A nanobody against a DUF1642 domain-containing protein

An asparagine in a loop of the target is the most distinctive residue of this site, a meeting point for hydrogen bonds from the nanobody's third binding loop, CDR3. The target is a DUF1642 domain-containing protein from Bacillota. All structures and binding effects described here are computed, and none has been measured.

The target sequence is: MNKKYEEIKFFAGNTIEQAVKELLSYKEEGKLVCGEFNGVVLYSDIVTMESAYQKITGKTKAEFDKSQQEWKEKYDEKKKKHEDEIPNLTKVWMEKGREILSEDRWEHWDKIVPVRLNDLNEDMELGASLDIVRILNSNGTLDEAKEKIESQGHSGMSFGLVCAMVKEFSDRGNEFVEYVK

The starting nanobody is: EVQLVESGGGLVEAGGSLRLSCVASGLTFSDFAMAWFRQVPGQEREFVSHISRSGGSTYYADSVKGRFTISRDNAKNAMYLQMNELKPDDTAVYYCAAGPPFYNFNPSRDSYVFWGQGTQVTVSS

The two are predicted to dock like this:
């Protein structure tokens, strides 16, 4: 290729359509520009909407839009189902907090429970955390608490999330987190 | 059901190396950009690295650039993070995440819609 292109940058968060429209506006001005979108270089004089989708996604625009709608529908269904459960789960976990936490931590627990239940991007093991706090609040040893967190397996929840909760809800939480890190 | 399963975490001495894996099921893996995030107890999840759906474009947080390498194998539905020159500050739970390639790269966790359960990495001094 003998053509010389001026390189431009697409902003983070631009859509494929926005990037193509920008390149086509340069083409209408008679300008040769190129830009990188997620590792794919697009050229103002060659690009079409379909060629961009094919290069970036491996699909036609119609195929990509359909697959995007399908995963969005699955995501929205999962989100709605989760949201519908939150009021009942909030009540359950506030009561469980009362069984284990000292009274001076109840207000903070009540504020945290719905936040943790509502965070779609993090799994949270409220029960796992309370089990560790129960051991620490009952004069259990750090080894007992460590064996407990290890036995939980974290089959749906990260070790770090449990540790963060234990740190927030036990006077011995900082000591425990330092011991198991 | 979509599942992302991390593995390869463990205890390692400072200066050592680990390789994390993320295996995906229940989605068309080659349609998704993938990322690694990490979380230290008491802190928000932190972006670590991102790889485009084809593997042709990669991004790294400044704190890991030059030490970590992200890769993927679309035939195996797997993504990897090679972590070299590990430091105590790298101690965290590491999560894999999947997001559609519709948007030009954005290091926000909001760009990713499916998440793994995490694998612990502990770097001793």
């Amino acid at each position: 290729m003998n053509k010389k292109y001026e390189e431009i940058k697409f902003f983070a968060g631009n859509t494929i359509e926005q990037a193509v429209k920008e390149l086509l506006s340069y083409k209408e001005e008679g300008k040769l520009v190129c830009g990188e979108f997620n590792g794919v270089v697009l050229y103002s004089d060659i690009v079409t909407m379909e060629s961009a989708y094919q290069k970036i996604t491996g699909k036609t625009k119609a195929e990509f839009d359909k697959s995007q709608q399908e995963w969005k529908e699955k995501y929205d269904e999962k989100k709605k189902k989760h949201e519908d459960e939150i009021p009942n789960l909030t009540k359950v976990w506030m009561e469980k907090g009362r069984e284990i936490l000292s009274e001076d931590r109840w207000e903070h627990w009540d504020k945290i429970v719905p936040v943790r239940l509502n965070d779609l991007n993090e799994d949270m093991e409220l029960g796992a955390s309370l089990d560790i706090v129960r051991i620490l609040n009952s004069n259990g040893t750090l080894d007992e608490a460590k064996e407990k967190i290890e036995s939980q397996g974290h089959s749906g929840m990260s070790f770090g999330l449990v540790c963060a909760m234990v740190k927030e809800f036990s006077d011995r939480g900082n000591e425990f987190v330092e011991y198991v890190k | 059901e979509v599942q992302l399963v991390e593995s390869g975490g463990g205890l390692v001495e400072a200066g050592g190396s680990l390789r994390l894996s993320c295996v995906a099921s229940g989605l068309t893996f080659s349609d998704f950009a993938m990322a690694w995030f990490r979380q230290v107890p008491g802190q928000e999840r932190e972006f670590v690295s991102h790889i485009s759906r084809s593997g042709g474009s990669t991004y790294y947080a400044d704190s890991v650039k030059g030490r970590f390498t992200i890769s993927r194998d679309n035939a195996k539905n797997a993504m990897y993070l090679q972590m070299n020159e590990l430091k105590p500050d790298d101690t965290a739970v590491y999560y894999c995440a999947a997001g559609p390639p519709f948007y030009n790269f954005n290091p926000s966790r909001d760009s990713y819609v499916f998440w793994g359960q995490g694998t612990q990495v502990t770097v001793s001094s």

Numbering runs sequentially along each chain and follows no antibody convention. The asparagine is target Asn38. Binder residues 100 to 105 lie against it, against the target's stretch from Phe10 to Ile16, and against the helix bearing Phe64 and Gln68.

The first round puts isoleucine in place of binder Asn104 and tyrosine in place of Phe105, both in CDR3. By the model, the variant is less likely to bind. The Asn104 side chain hydrogen-bonds to the backbone of target Phe10, Phe11 and Asn38, while the backbone of Phe105 bonds to Asn38. Isoleucine has no polar side chain, a plausible cost, but the variant cannot be placed reliably and the two changes cannot be separated.

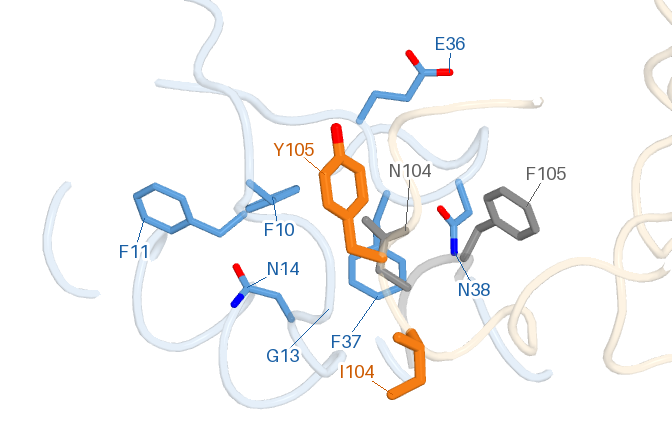
Isoleucine in place of Asn104 and tyrosine in place of Phe105, with old side chains gray, new ones orange, and target residues including Phe10, Phe11 and Asn38 blue. In every panel, a dashed line is a polar contact in that particular model; some don't hold up in repeat predictions, and the text doesn't count them.

Round two tries tryptophan in place of binder Asp31, in CDR1, and glycine in place of Pro100, in CDR3. Predicted binding becomes less likely. Asp31 forms a salt bridge with target Lys59, and Pro100 rests against target Gln68. The new contacts are uncertain, though either losing the charge or loosening the loop could account for the result.

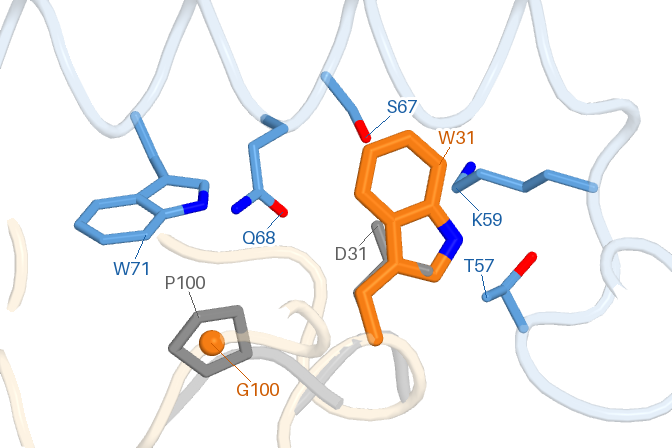
Tryptophan in place of Asp31 and glycine in place of Pro100, laid onto the earlier pose beside target Lys59, Gln68 and Trp71.

In round three, alanine in place of binder Ser52 and tyrosine in place of Ser57 lower the modelled likelihood of binding. Both CDR2 serines graze target Asn38, and Ser57 also brushes target Glu36 and Gly39. A tyrosine may be too bulky so near this loop, but no dependable structure emerges to show it.

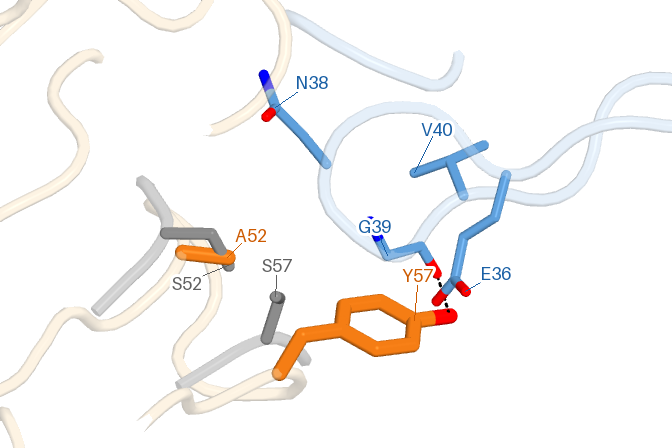
Alanine in place of Ser52 and tyrosine in place of Ser57, near target Glu36, Asn38 and Gly39.

Round four, still from the starting design, puts histidine in place of binder Phe102 and valine in place of Phe114, both in CDR3. The model finds this variant far more likely to bind. His102 keeps the backbone hydrogen bond with target Ile16 and the contact with Phe64, and leans on Ile16 where phenylalanine leaned on Thr15. Val114 meets target Trp71, whereas Phe114 had no steady partner. The nanobody also shifts, and its Tyr103 leaves target Gly13. A compact nonpolar group against the broad indole is a plausible gain, but neither change is tested alone. Both carry forward in the best design so far.

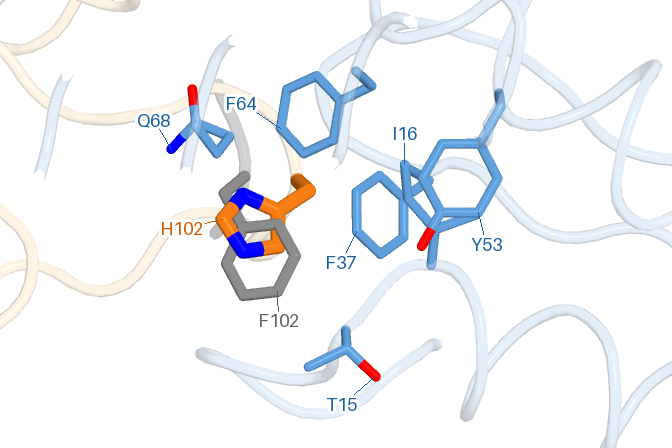
Histidine in place of Phe102, among target Thr15, Ile16, Phe37 and Phe64.

With leucine in place of both binder His102 and Asn104, the design of round five is far less likely to bind, by the model. Leu102 retains the contacts of histidine and adds target Thr15. Leu104 keeps the backbone bonds to target Gly13 and Asn14 and lies against Phe10, Ala12 and Phe37, but the side-chain hydrogen bonds disappear, as does the bond from binder Pro101 to target Asn38. The likely lesson, allowing for the paired change, is that nonpolar contact does not repay the target's backbone for lost polar partners.

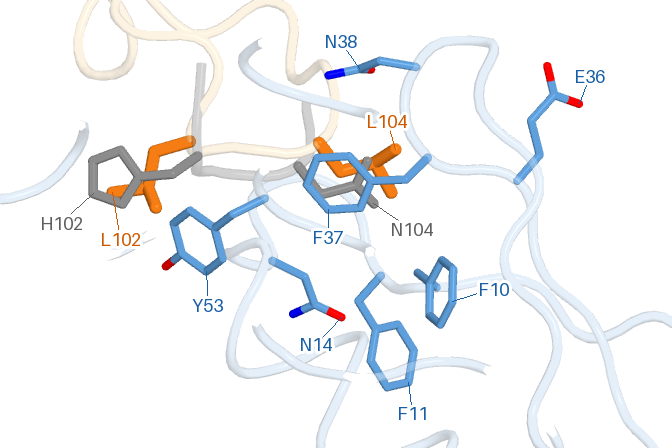
Leucine in place of His102 and Asn104, with target Phe10, Phe11, Phe37 and Asn38.

Round six tests lysine in place of binder Arg53, in CDR2, and the model judges binding less likely. Arginine lies against target Thr57, while lysine hydrogen-bonds to that residue's backbone, and binder Asn106 gains contact with target Gly13. Since the charge is conserved, arginine's length or flat guanidinium group may be what matters.

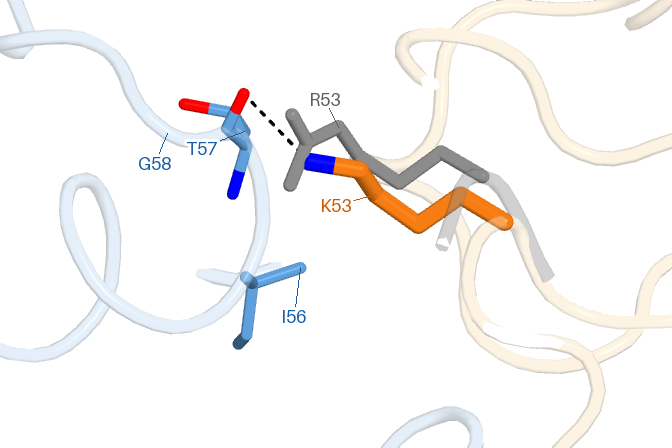
Lysine in place of Arg53, beside target Ile56, Thr57 and Gly58.

Round seven brings tryptophan in place of binder Pro101 and arginine in place of Val114. Binding is predicted to be far less likely. Pro101 fits against target Thr57 and Phe64 while its backbone bonds to Asn38, and Val114 touches target Trp71. The variant finds no trustworthy position. Crowding at the proline's seat is a reasonable suspicion, as is a long charged chain poorly suited to the valine's.

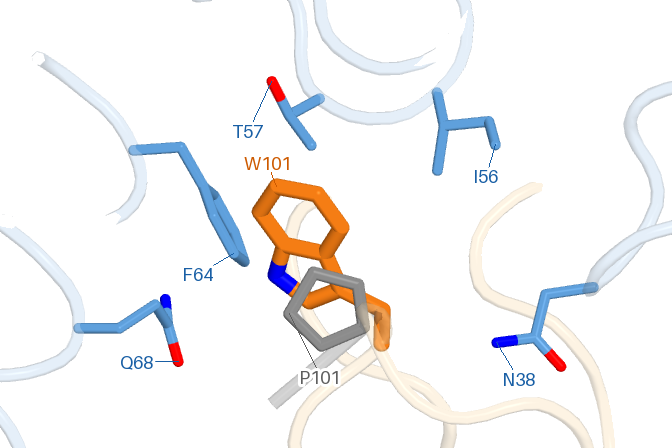
Tryptophan in place of Pro101, with target Asn38, Thr57 and Phe64.

Glutamine in place of binder Arg53 and tyrosine in place of Val113, in CDR3, leave the design of round eight less likely to bind in the model. Gln53 both touches target Thr57 and bonds to its backbone. Tyr113 lies against target Tyr75, giving up the valine's contact with Trp71. The nanobody shifts, bringing its Ser57 onto target Asn38 and taking its Asn106 off target Ala12. These exchanges point to no single cause.

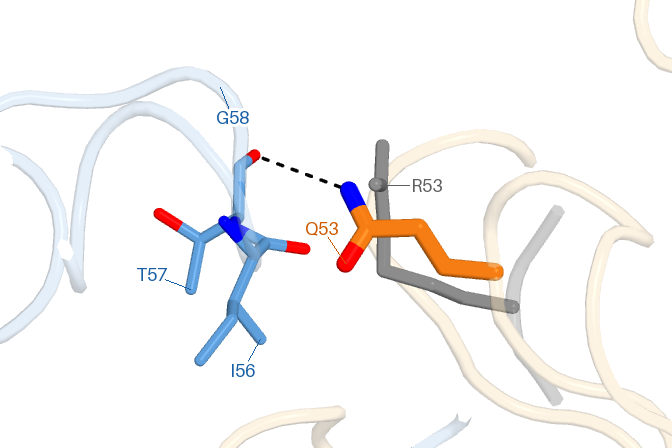
Glutamine in place of Arg53, beside target Ile56, Thr57 and Gly58.

Round nine sets proline in place of binder His102, which makes binding far less likely by the model. Histidine rests on target Ile16 and Phe64 and pairs its backbone with that of Ile16. Proline lacks an amide hydrogen and restricts the chain's shape, so it probably disrupts this pairing, although the variant's structure is too uncertain to confirm that.

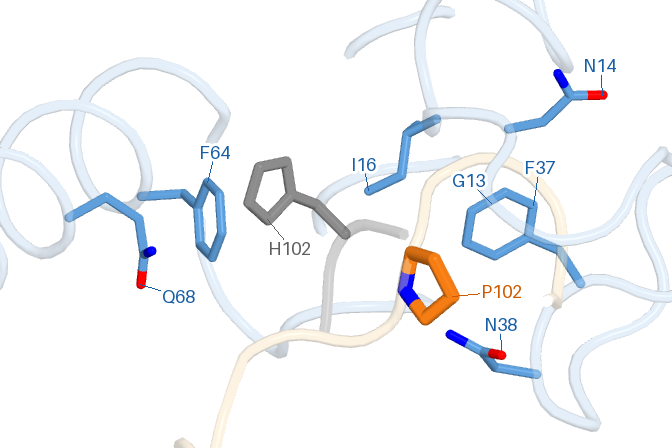
Proline in place of His102, laid onto the earlier pose near target Ile16, Phe37 and Phe64.

Round ten alters CDR1, with leucine in place of binder Asp31 and alanine in place of Phe32. The computed likelihood of binding falls steeply. Leucine cannot continue the salt bridge to target Lys59, and alanine offers little of the surface that Phe32 lays against target Trp71. Either loss could matter, and the variant yields no reliable contacts to distinguish them.

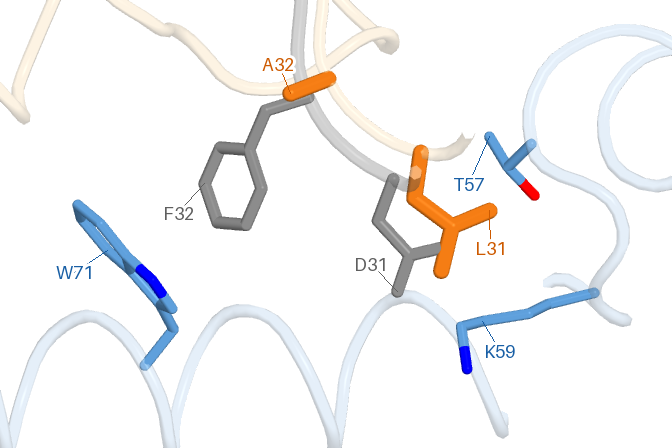
Leucine in place of Asp31 and alanine in place of Phe32, with target Thr57, Lys59 and Trp71.

In round eleven, serine in place of binder Arg53 accompanies phenylalanine in place of His102, and the model rates the pair far less likely to bind. The short serine leaves target Thr57 and only skims Ile56. Phe102 has the same partners as histidine, target Ile16 and Phe64. Binder Pro101 also loses touch with Thr57, while binder Asp31 gains a hydrogen bond to target Ser67. Thinner packing around Thr57 may be responsible, but so may the return to phenylalanine.

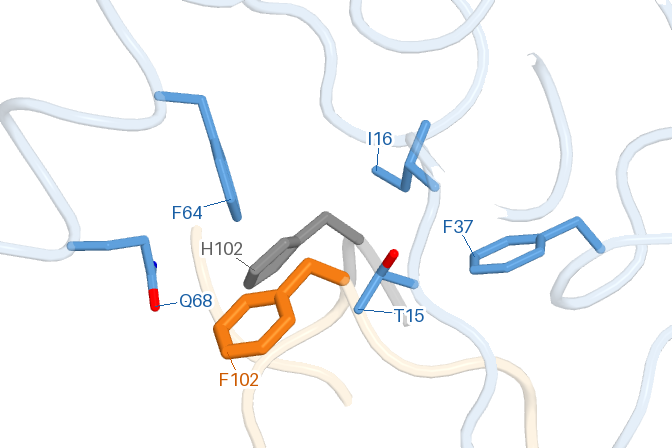
Phenylalanine in place of His102, among target Thr15, Ile16 and Phe64.

Round twelve introduces valine in place of binder Tyr59, in CDR2, and isoleucine in place of Val113. The result is more likely to bind, by the model. Neither residue at position 59 has a steady target contact, and Ile113 only grazes target Tyr75 where valine rested on Trp71. The contacts do not explain the gain. Both changes join the best design so far.

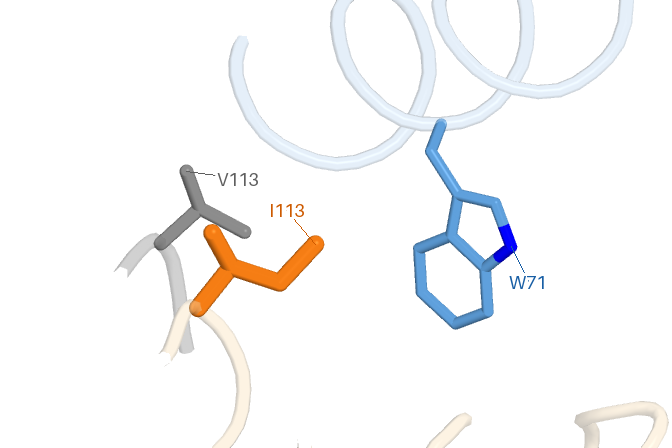
Isoleucine in place of Val113, beside target Trp71.

Serine in place of binder Phe105 and glutamine in place of Asn106, in round thirteen, leave the predicted likelihood of binding about the same. Ser105 keeps the backbone bond to target Asn38 and meets Ala12, which Asn106 had covered and Gln106 only brushes, along with Gly13. Binder Ser52 and Ser57 settle against Asn38, while binder Val2 loses a backbone hydrogen bond to target Lys78. The ring at 105 therefore seems dispensable. Neither change is kept.

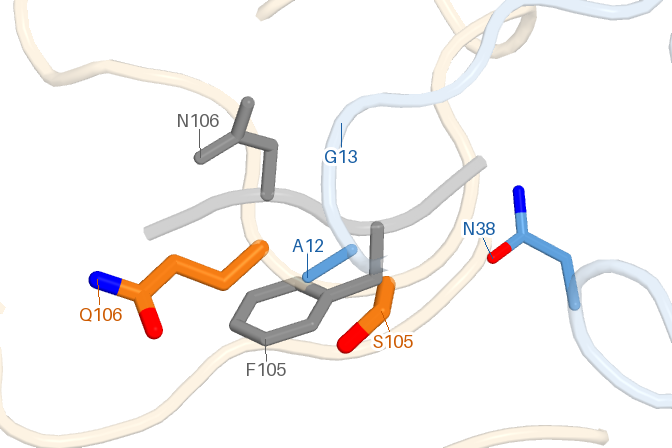
Serine in place of Phe105 and glutamine in place of Asn106, near target Ala12, Gly13 and Asn38.

Round fourteen uses valine in place of binder Gly26, in CDR1, and arginine in place of Tyr103, in CDR3. By the model, binding is far less likely. Gly26 lies just within reach of target Trp71, while Tyr103 rests on target Thr15 and bonds through its backbone to Asn38. The variant's placement is unresolved. A charge in the middle of the interface could be costly, as could a branched residue where the loop had a flexible glycine.

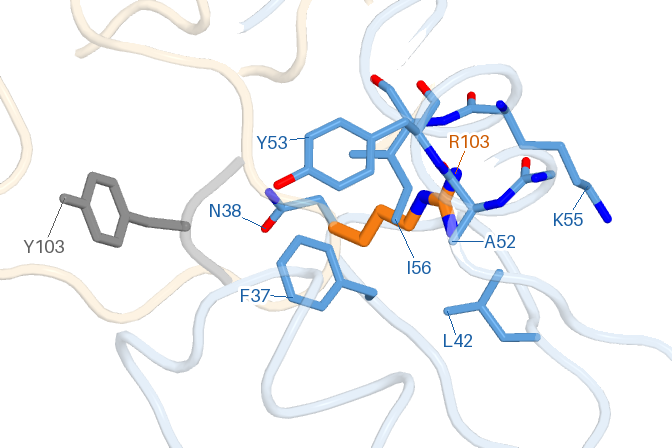
Arginine in place of Tyr103, laid onto the earlier pose among target Phe37, Asn38, Tyr53 and Ile56.

Round fifteen has a single change, asparagine in place of binder Asp31, and the design becomes far less likely to bind in the model. The salt bridge with target Lys59 gives way to glancing contact with Thr57 and Lys59. Binder Val2 also loses its bond to target Lys78, but that loss came without evident penalty in round thirteen. Because asparagine nearly matches aspartate in shape, the negative charge appears to be the important feature.

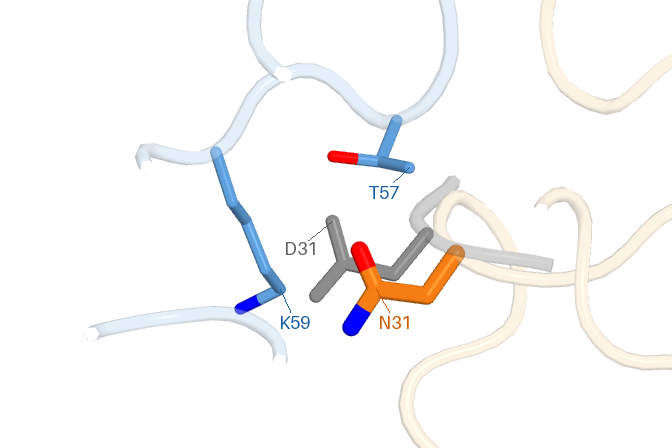
Asparagine in place of Asp31, beside target Thr57 and Lys59.

Round sixteen tests tyrosine in place of binder Phe105 on its own. The model finds it less likely to bind. Tyr105 retains the backbone bond to target Asn38 and adds one to the backbone of Gly13, so the contacts do not account for the decline. The added hydroxyl shows no partner on the target.

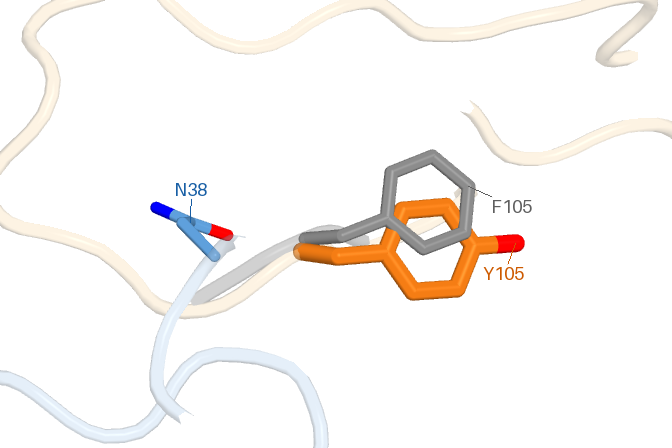
Tyrosine in place of Phe105, beside target Asn38.

Round seventeen tests lysine in place of binder Phe105, and predicted binding becomes more likely. Lys105 preserves the backbone bond to target Asn38 and forms a salt bridge with Glu36. Binder Ser52 and Ser57 close on Asn38, and binder Pro100 on target Phe64. Binder Asn104 and Asn106 lose their packing against target Asn14 and Ala12, respectively, and Val2 its bond to target Lys78. The new ion pair, which phenylalanine, tyrosine and serine cannot make, is the likeliest source of the gain, and the change is kept.

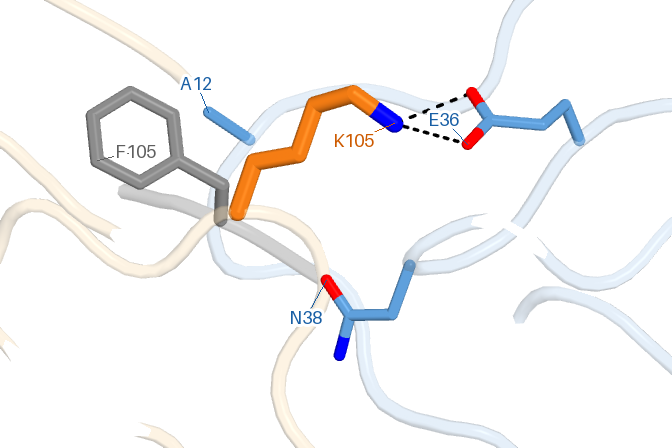
Lysine in place of Phe105, near target Ala12, Glu36 and Asn38.

The best design overall thus carries Val59, His102, Lys105, Ile113 and Val114. By the model it is far more likely to bind than the starting nanobody, and its interface is predicted with confidence.

Its sequence is: EVQLVESGGGLVEAGGSLRLSCVASGLTFSDFAMAWFRQVPGQEREFVSHISRSGGSTVYADSVKGRFTISRDNAKNAMYLQMNELKPDDTAVYYCAAGPPHYNKNPSRDSYIVWGQGTQVTVSS

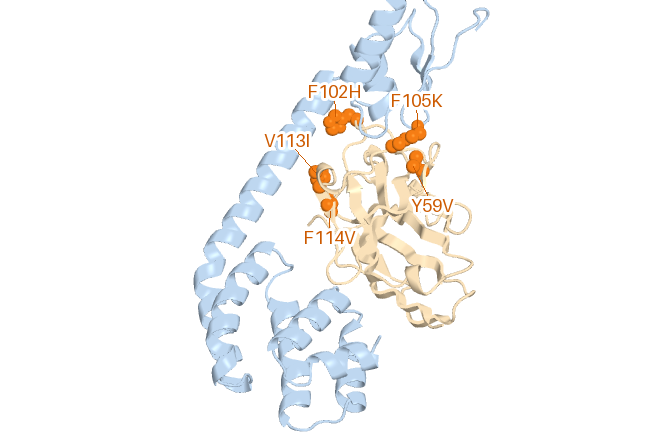
The whole final complex, with the target pale blue, the binder pale orange and the side chains that differ from the start as orange spheres.

Against this target, the predictions favor a CDR3 that holds its backbone against target Asn38 and the stretch from Gly13 to Ile16. In the binder this means a compact proline at 101, histidine at 102 against target Ile16 and Phe64, tyrosine at 103, and an asparagine at 104 whose amide can satisfy the target's backbone. Most of these preferences rest on paired changes. Single changes give firmer support to the binder's charged positions: an aspartate at 31 for target Lys59, a lysine at 105 for target Glu36, and arginine over lysine at 53, beside target Ile56 and Thr57.

The predictions also favor nonpolar cover for target Trp71, supplied in the final complex by binder Val2, Leu27, Phe32, Ile113 and Val114. They weigh against neutralizing binder position 31, against proline at 102 and against tyrosine at 105. With less certainty, they also disfavor a purely hydrophobic side chain at 104, large aromatic rings at 57 or 101, and arginine at 103 or 114.